# Mutations in a nanobody against a Roadblock/LAMTOR2 domain protein

The target was a Roadblock/LAMTOR2 domain-containing protein from Caballeronia.

Target sequence: MTINSEVASEPQESPPESLRTLAAHLERALDAGRNVVLMRRDAESFSVCLGNPENEDDKLKSLGTLTASTVNEILESTRAGANRLSVGDEEYRFFRSFTQIDNVGAVVFAPA

Starting nanobody, numbered sequentially: EVQLVESGGGLVQAGGSLRLSCVASGILDDSIILAWYRQPPGNERDWVATIDSGMTKYADSVKGRFTVSRDNAKNTLYLQMNSLEPEDTATYYCWDFNRDIWGQGTLVTVSS

This is the structural model for those sequences.
């Protein structure tokens, strides 16, 4: 018996809150023509921003914070490079990359 | 609790090479983003290189001379440093971005 056959026959489960949160931010980024940027604030939290960190003239707009636990689940559920993420009935395509912003590590999600 | 321990630092003449290692006491899978930083004497800690799965990124000052790599089976992050310059003199730290955990550092001294 394989796990894969059971998944193929089941209705979609409710997506995790972490992935719903990422999806909501990806929609905002797409509408604004920007990227989602997660910047570590401390051991327990990240800042969520919209912007394009490769463009120094494009100031990052803060959208709030996420816990490190939420961000880690997002990182475990996505990959470096091209992603295709299903959240409910929606599919999101984006490119995940890392960068440094003023010597602060950040992960960037660029809608495809 | 994951701990990171750097090794491989030492005294080397300009133009020489060193390979630094960072061994983690916990699991390093592809979801873990790992980086090298360095702190020159009397200066702030500066980013050097990051590896996220197979994607690598380097500070301009080291691009073409340094190579970051990882061996997940050994829970080890590496930094191969070639064509060393006196300006590369620093304490080198490894960093687990996901867990916000730093190593204790290893000193590299490059003499002219």
């Amino acid at each position: 018996m394989t796990i894969n056959s059971e998944v193929a026959s089941e209705p979609q489960e409710s997506p995790p809150e972490s992935l719903r949160t990422l999806a909501a931010h990806l929609e905002r980024a797409l509408d604004a023509g920007r990227n989602v940027v997660l910047m570590r604030r401390d051991a327990e939290s990240f800042s969520v921003c919209l912007g394009n960190p490769e463009n120094e003239d494009d100031k990052l707009k803060s959208l709030g914070t996420l816990t490190a636990s939420t961000v880690n689940e997002i990182l475990e559920s996505t990959r470096a490079g091209a992603n295709r993420l299903s959240v409910g009935d929606e599919e999101y395509r984006f490119f995940r990359s890392f960068t440094q912003i003023d010597n602060v590590g950040a992960v960037v999600f660029a809608p495809a | 609790e994951v701990q990171l321990v750097e090794s491989g630092g030492g005294l080397v003449q300009a133009g020489g090479s060193l390979r630094l290692s960072c061994v983690a006491s916990g699991i390093l899978d592809d979801s873990i983003i790992l980086a090298w930083y360095r702190q020159p004497p009397g200066n702030e800690r500066d980013w050097v290189a990051t590896i996220d799965s197979g994607m690598t990124k380097y500070a301009d000052s080291v691009k073409g001379r340094f190579t970051v790599s990882r061996d997940n089976a050994k829970n080890t992050l590496y930094l191969q440093m070639n064509s060393l310059e006196p300006e590369d003199t620093a304490t080198y730290y490894c960093w687990d971005f996901n867990r916000d955990i730093w190593g204790q550092g290893t000193l590299v001294t490059v003499s002219s």

None of these nanobodies was made or assayed, and all structures and binding effects were computed.

1. The first variant changed tryptophan 95 to phenylalanine and phenylalanine 97 to isoleucine in the binder's CDR3. Both original residues touched target Gly105, and Phe97 also lay against Phe46, Leu75 and Val107, with a backbone hydrogen bond to Arg40. Computed binding went down sharply. Phe95 had no steady contact, while Ile97 kept the backbone bond but packed only against target Phe98. The smaller side chains probably left this hydrophobic patch underfilled.

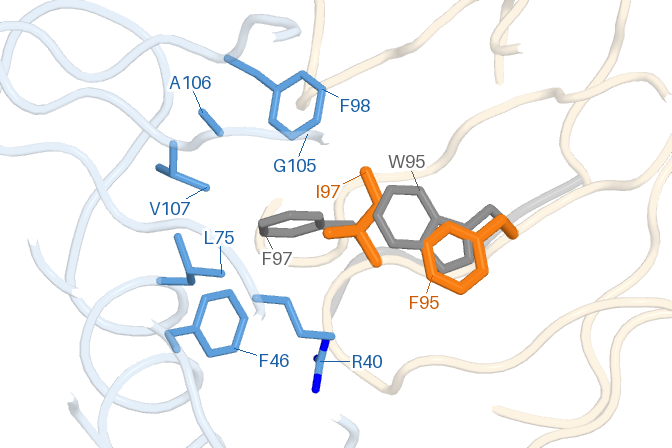
Tryptophan 95 to phenylalanine and phenylalanine 97 to isoleucine, with old side chains gray, new ones orange, and target residues, including Phe46, Phe98 and Gly105, blue. In every panel, a dashed line is a polar contact in that particular model; the text follows the consensus of the predictions, so the two can differ.

2. In CDR2 of the starting design, aspartate 52 to glycine was paired with threonine 56 to valine. Asp52 had touched target Ala80 and formed a salt bridge with Arg96, whereas Thr56 had no steady partner. This was a far poorer predicted binder, and it could not be placed confidently on the target. Loss of the charge pair was a plausible cause.

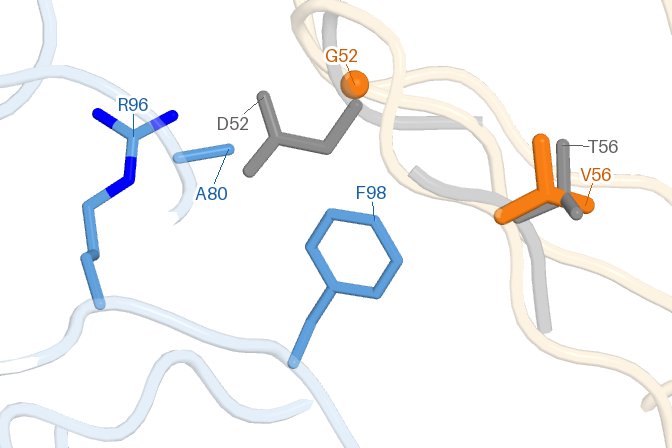
Aspartate 52 to glycine and threonine 56 to valine, with target Ala80, Arg96 and Phe98.

3. Aspartate 52 to phenylalanine came with asparagine 98 to serine, replacing the partner of target Arg96 and a CDR3 residue that made backbone hydrogen bonds with target Arg40 and Asn72. Computed binding fell steeply, and no reliable pose emerged. A phenyl ring cannot supply a carboxylate's charge, although either mutation could have contributed.

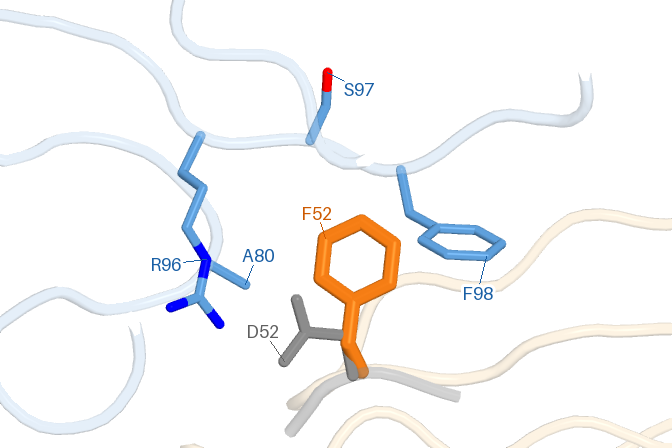
Aspartate 52 to phenylalanine, with target Ala80, Arg96, Ser97 and Phe98.

4. Threonine 50 to leucine and aspartate 52 to leucine altered the CDR2 residues that met target Phe98 and Arg96, respectively. The result was a much poorer predicted binder, whose position on the target was uncertain. Added hydrocarbon apparently could not make up for the salt bridge.

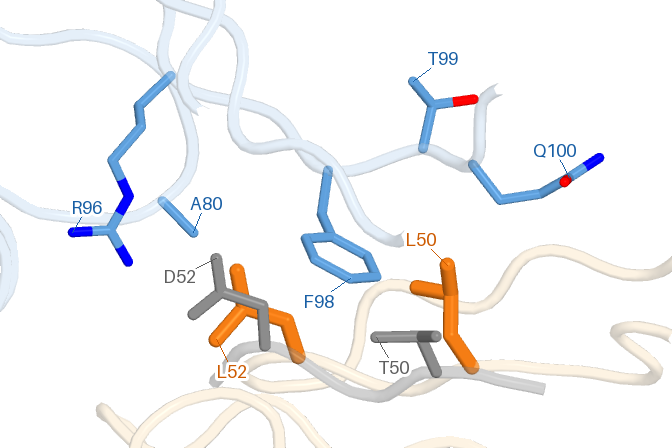
Threonine 50 to leucine and aspartate 52 to leucine, with target Arg96 and Phe98.

5. This variant combined aspartate 52 to glutamate with methionine 55 to leucine. Both old residues touched target Ala80, with Asp52 also reaching Arg96 and Met55 reaching Phe95. Computed binding went down. Glu52 lay against target Ala80, Ser97 and Phe98 and hydrogen-bonded to the Phe98 backbone, but formed no salt bridge, while Leu55 retained only Ala80. Negative charge alone seemed insufficient, perhaps because the extra methylene carried the carboxylate out of register with the arginine.

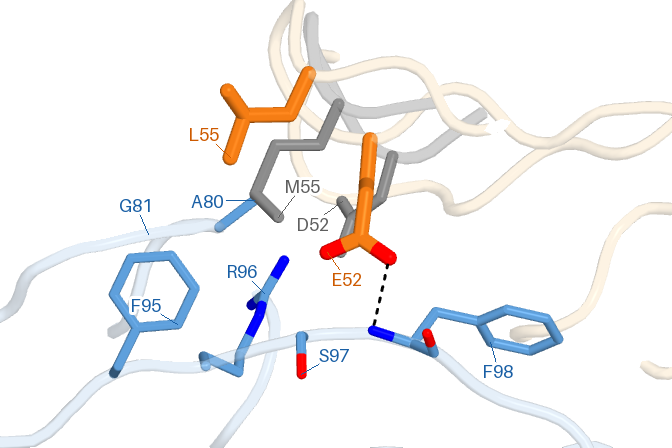
Aspartate 52 to glutamate and methionine 55 to leucine, with target Ala80, Phe95, Arg96 and Phe98.

6. Methionine 55 to isoleucine was joined by aspartate 100 to asparagine. Met55 had rested on target Ala80 and Phe95, and Asp100, in CDR3, on target Arg40 and Ala43. Computed binding was about the same, so the starting design was retained. Ile55 kept only Ala80 and Asn100 only Arg40, suggesting that the lost contacts and the charge at position 100 mattered little.

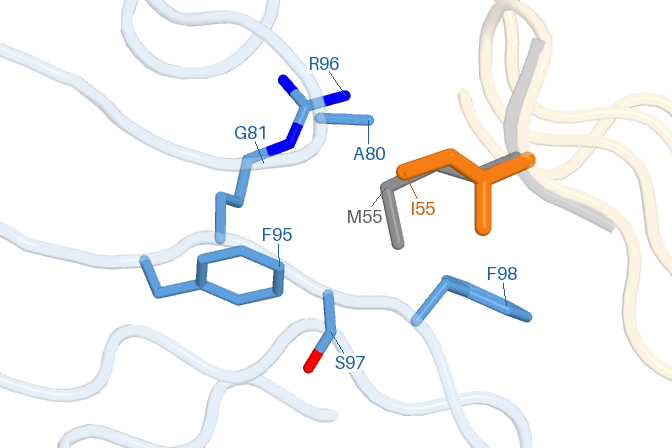
Methionine 55 to isoleucine, with target Ala80 and Phe95.

7. Methionine 55 to glycine removed the side chain beside target Ala80 and Phe95, while threonine 56 to phenylalanine enlarged a neighbor with no steady contact. The variant was a poorer predicted binder. Neither new residue engaged the target consistently. The ring evidently did not replace the lost packing, and glycine may also have loosened the loop.

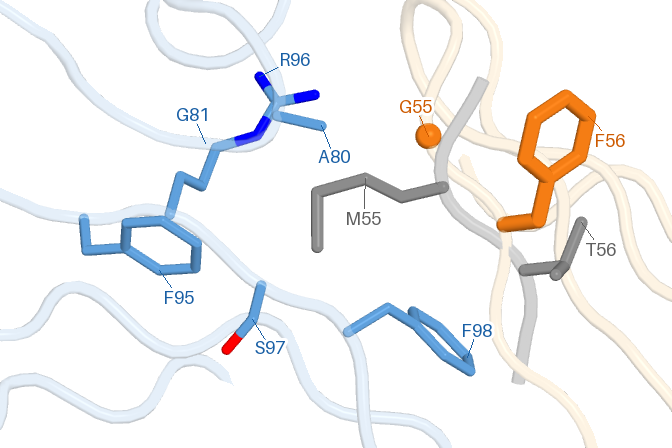
Methionine 55 to glycine and threonine 56 to phenylalanine, with target Ala80 and Phe95.

8. Glycine 54 to serine, at a CDR2 position without steady contacts, accompanied aspartate 100 to asparagine, beside target Arg40 and Ala43. Computed binding hardly moved, and neither mutation was kept. Ser54 found no partner and Asn100 again touched only Arg40, a further sign that the acid was dispensable despite the nearby arginine.

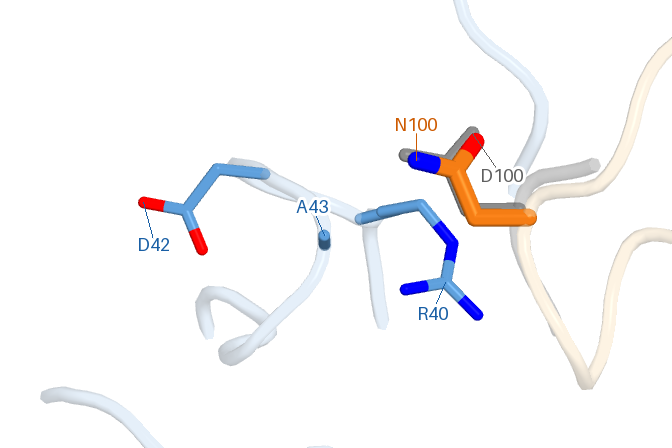
Aspartate 100 to asparagine, with target Arg40, Asp42 and Ala43.

9. Serine 53 to glycine was tried with methionine 55 to isoleucine. Ser53 had only grazed target Ala80, while Met55 packed against Ala80 and Phe95. Predicted binding stayed level, leaving the starting design in place. Gly53 made no steady contact, Ile55 touched Ala80 alone, and binder Phe97 lost its contact with target Gly105. These small losses appeared tolerable.

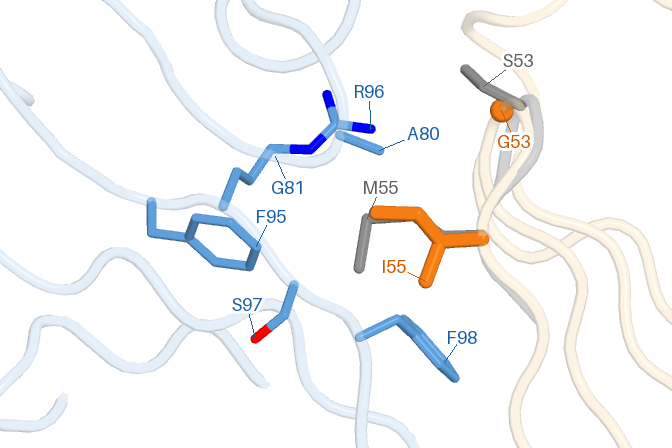
Serine 53 to glycine and methionine 55 to isoleucine, with target Ala80 and Phe95.

10. Serine 53 to glycine was next paired with aspartate 100 to tyrosine. The serine had brushed target Ala80, and the aspartate had met Arg40 and Ala43. Computed binding went up, and this became the best design so far. Gly53 remained marginal, but Tyr100 spanned target Arg40, Asp42 and Ala43, and binder Phe97 gained packing against Arg40. An aromatic ring offers a broad face to an arginine side chain. Since Gly53 had brought no gain in variant 9, tyrosine was the likelier cause, though it was not tested alone.

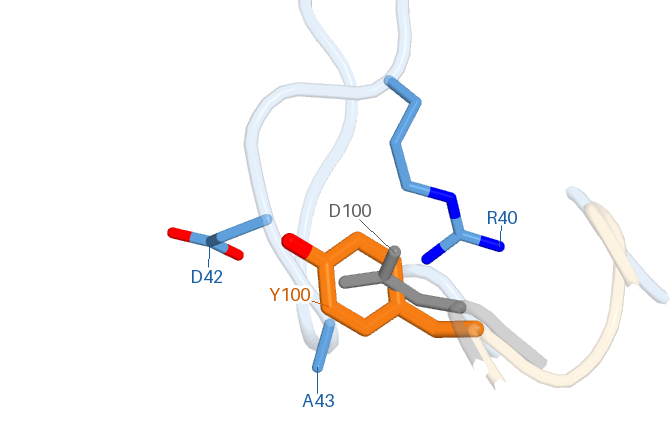
Aspartate 100 to tyrosine, with target Arg40, Asp42 and Ala43.

11. With Gly53 and Tyr100 carried forward, the next mutations were threonine 50 to tryptophan and phenylalanine 97 to methionine. Thr50 had touched target Phe98, and Phe97 sat among Arg40, Phe46, Leu75, Phe98, Gly105 and Val107. A poorer predicted binder resulted. Trp50 reached target Phe98, Gln100 and Gly105, but the binder's framework Tyr37 lost its hydrogen bond to Gln100. Met97 kept the backbone bond to Arg40 yet packed only against Phe46 and Phe98. Crowding by tryptophan or poorer filling by methionine could explain the decline.

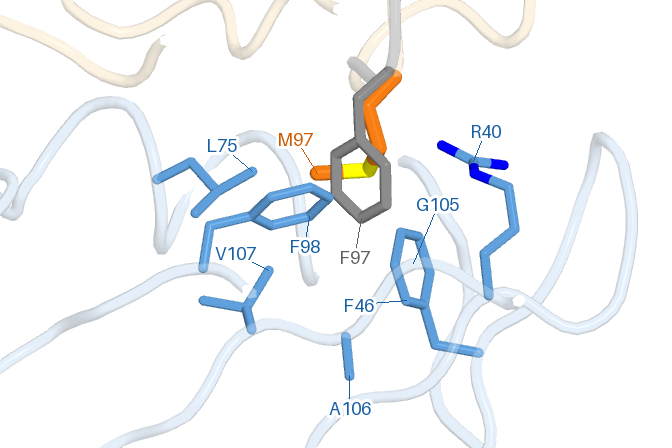
Phenylalanine 97 to methionine, with target Arg40, Phe46, Phe98 and Val107.

12. Aspartate 52 to glycine and asparagine 98 to tyrosine replaced the salt-bridge partner of target Arg96 and the residue bonded to target Arg40 and Asn72. Computed binding dropped. Gly52 had no steady contact, and Tyr98 kept the Arg40 bond but exchanged Asn72 for packing against Leu75. Binder Ile33 lost Leu75, and Met55 lost Ala80 and Phe95. New framework contacts with target Asp102 and Asn103 apparently did not offset the weakened hold of CDR2.

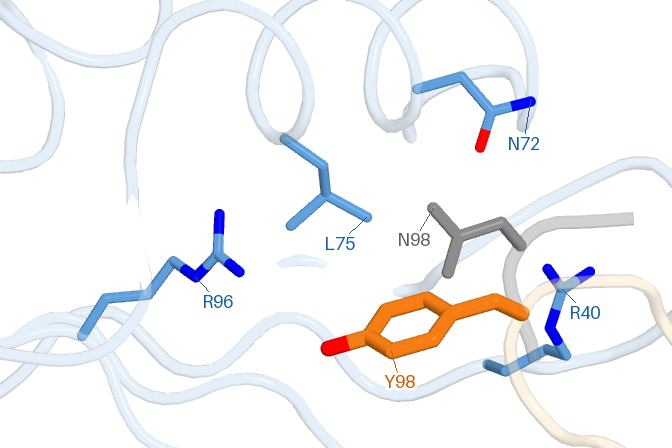
Asparagine 98 to tyrosine, with target Arg40, Asn72 and Leu75.

13. Isoleucine 33 to leucine changed a CDR1 residue lying against target Leu75 and Phe98, and phenylalanine 97 to tyrosine added a hydroxyl to the ring that shared those partners. Predicted binding went down markedly. Leu33 preserved both contacts. Tyr97 hydrogen-bonded to the backbone of target Gly105 but left Leu75 and Phe98, and binder Arg45 lost its backbone bond with target Asn103. Accommodating a polar group in this hydrophobic site may have cost more than the new bond returned, although leucine could share the blame.

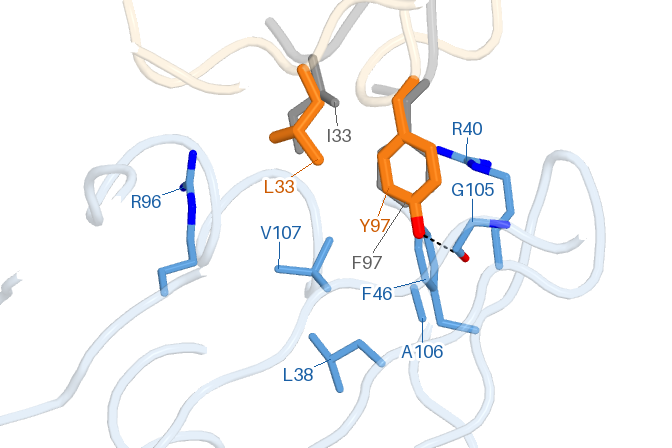
Isoleucine 33 to leucine and phenylalanine 97 to tyrosine, with target Phe46, Gly105 and Val107.

14. In CDR3, asparagine 98 to threonine was combined with tyrosine 100 to asparagine. Asn98 had bonded to target Arg40 and Asn72, and Tyr100 had covered Arg40, Asp42 and Ala43. The pair gave a far poorer predicted binder. Thr98 touched target Leu75 but made neither bond, Asn100 met only Arg40, and binder Phe97 no longer packed against that arginine. Together the mutations probably loosened the loop around Arg40.

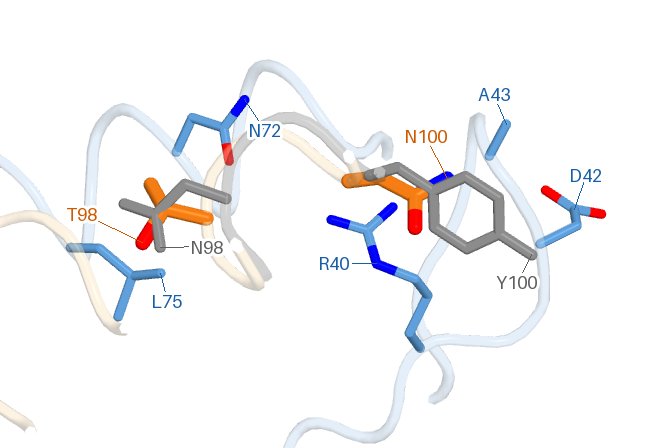
Asparagine 98 to threonine and tyrosine 100 to asparagine, with target Arg40, Asp42 and Asn72.

15. Serine 31 to glutamine altered a CDR1 contact with target Glu76, while arginine 99 to histidine altered a CDR3 residue that skimmed target Arg40. Computed binding was essentially unchanged, and neither mutation was adopted. Gln31 added a hydrogen bond to the Glu76 backbone, His99 stayed peripheral, and binder Phe97 picked up target Ala106. The new bond may merely have replaced one with water.

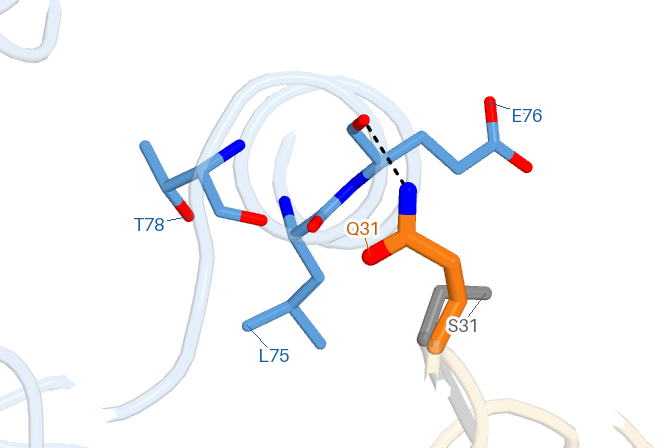
Serine 31 to glutamine, with target Leu75, Glu76 and Thr78.

16. Methionine 55 to glutamine and lysine 57 to leucine were made in CDR2. In the best design so far, Met55 touched target Ala80 and Phe95, and Lys57 hydrogen-bonded to Thr99. This variant was a better predicted binder, and both mutations were carried forward. Gln55 lay against target Ser97, Leu57 packed against Phe98 and Thr99, and the binder's framework Trp47 gained a hydrogen bond to target Gln100. Leucine plausibly suited the aromatic surface of this strand better than a charged lysine, but the two mutations were not separated.

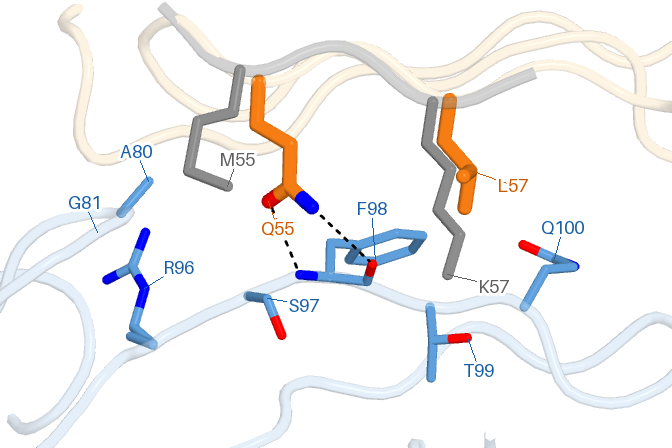
Methionine 55 to glutamine and lysine 57 to leucine, with target Ser97, Phe98 and Thr99.

17. Leucine 57 to lysine and tyrosine 100 to aspartate restored two starting residues. The leucine had covered target Phe98 and Thr99, and the tyrosine Arg40, Asp42 and Ala43. Computed binding fell a long way. Lys57 touched Phe98 and bonded to its backbone, while Asp100 reached only Arg40. Binder Trp47 lost its bond to target Gln100, and Phe97 its packing against Arg40 and Gly105. The loss supported the inference that broad packing served at least one of these positions better than charge.

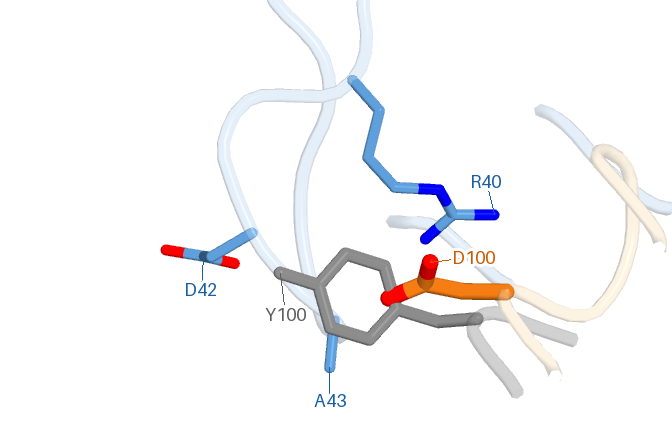
Tyrosine 100 to aspartate, with target Arg40, Asp42 and Ala43.

18. Threonine 50 to tryptophan and aspartate 52 to tyrosine put large aromatics in place of the residues that met target Phe98 and Arg96. The variant was a much poorer predicted binder, with no dependable pose. Contacts therefore could not explain it, but excess bulk and the missing salt bridge were both reasonable suspects.

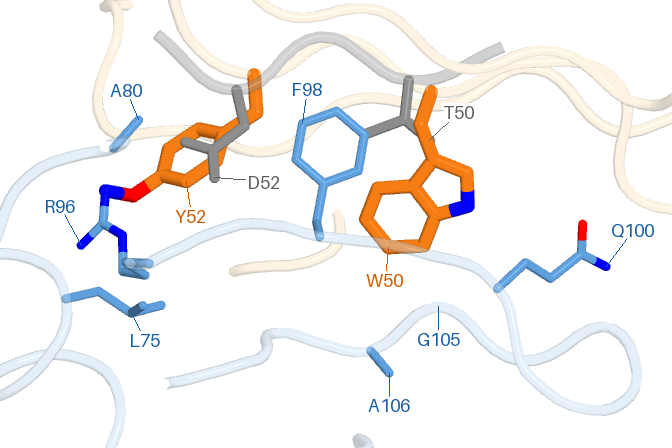
Threonine 50 to tryptophan and aspartate 52 to tyrosine, with target Arg96, Phe98 and Gln100.

19. Serine 31 to threonine accompanied isoleucine 33 to asparagine in CDR1. Ser31 had made only glancing contact with target Leu75 and Glu76, whereas Ile33 packed against Leu75 and Phe98. Computed binding went down greatly. The nanobody shifted on the target, neither new residue held a contact, and binder Trp47 lost its bond to target Gln100. A polar amide was probably a poor substitute for isoleucine between hydrophobic side chains, though its effect was not isolated.

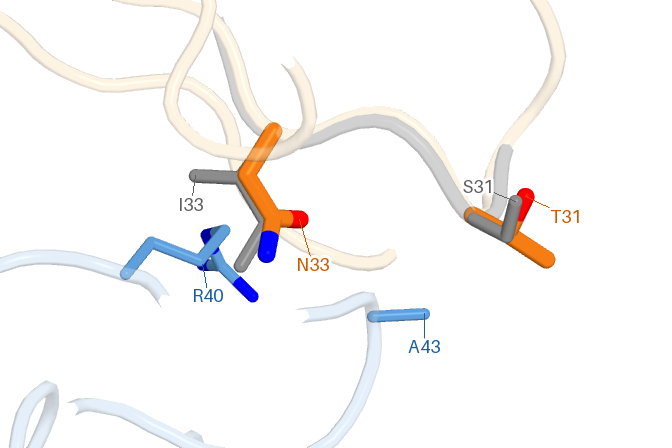
Serine 31 to threonine and isoleucine 33 to asparagine, with the old binder laid onto the new pose and target Arg40 and Ala43 drawn.

The best design overall was variant 16, a far better predicted binder than the start, with a confidently modelled interface. It carried serine 53 to glycine, methionine 55 to glutamine, lysine 57 to leucine and aspartate 100 to tyrosine.

Final sequence: EVQLVESGGGLVQAGGSLRLSCVASGILDDSIILAWYRQPPGNERDWVATIDGGQTLYADSVKGRFTVSRDNAKNTLYLQMNSLEPEDTATYYCWDFNRYIWGQGTLVTVSS

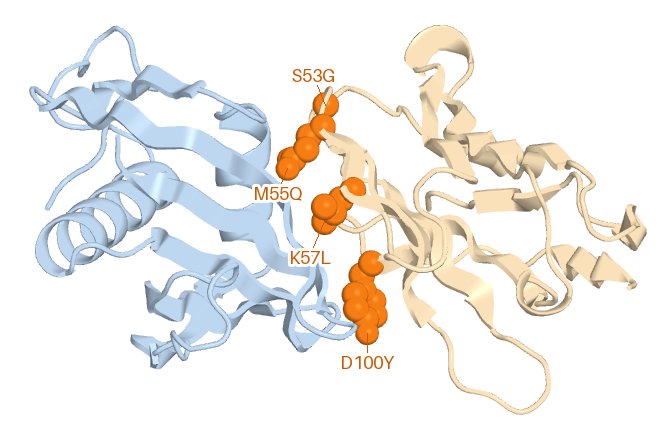
The final complex, with the target pale blue, the binder pale orange and side chains that differ from the start as orange spheres.

The predictions favored a binder with a hydrophobic center: Phe97 among target Phe46, Phe98, Gly105 and Val107, and Ile33 against target Leu75 and Phe98. Around target Arg40, they favored Asn98 for its backbone bonds and the broad ring of Tyr100. Along the target strand from Arg96 to Gln100, the preferred binder residues were a short acid, Asp52, for the salt bridge, a compact Thr50, and the pair Gln55 and Leu57. The binder's framework completed the interface, with Tyr37, Arg45 and Trp47 bonding to target Gln100 or Asn103.

Binder positions 31, 53, 54 and 99 tolerated some substitutions, as did position 55. Because mutations came in pairs, the warnings remained inferences, but computed binding went down in every variant that replaced Asp52, Phe97, Asn98 or Ile33, enlarged Thr50, or removed Tyr100. Even conservative exchanges at 52 and 97 were among those disfavored, and a new hydrogen bond was no assurance of better predicted binding when it came at the expense of the salt bridge or the central packing.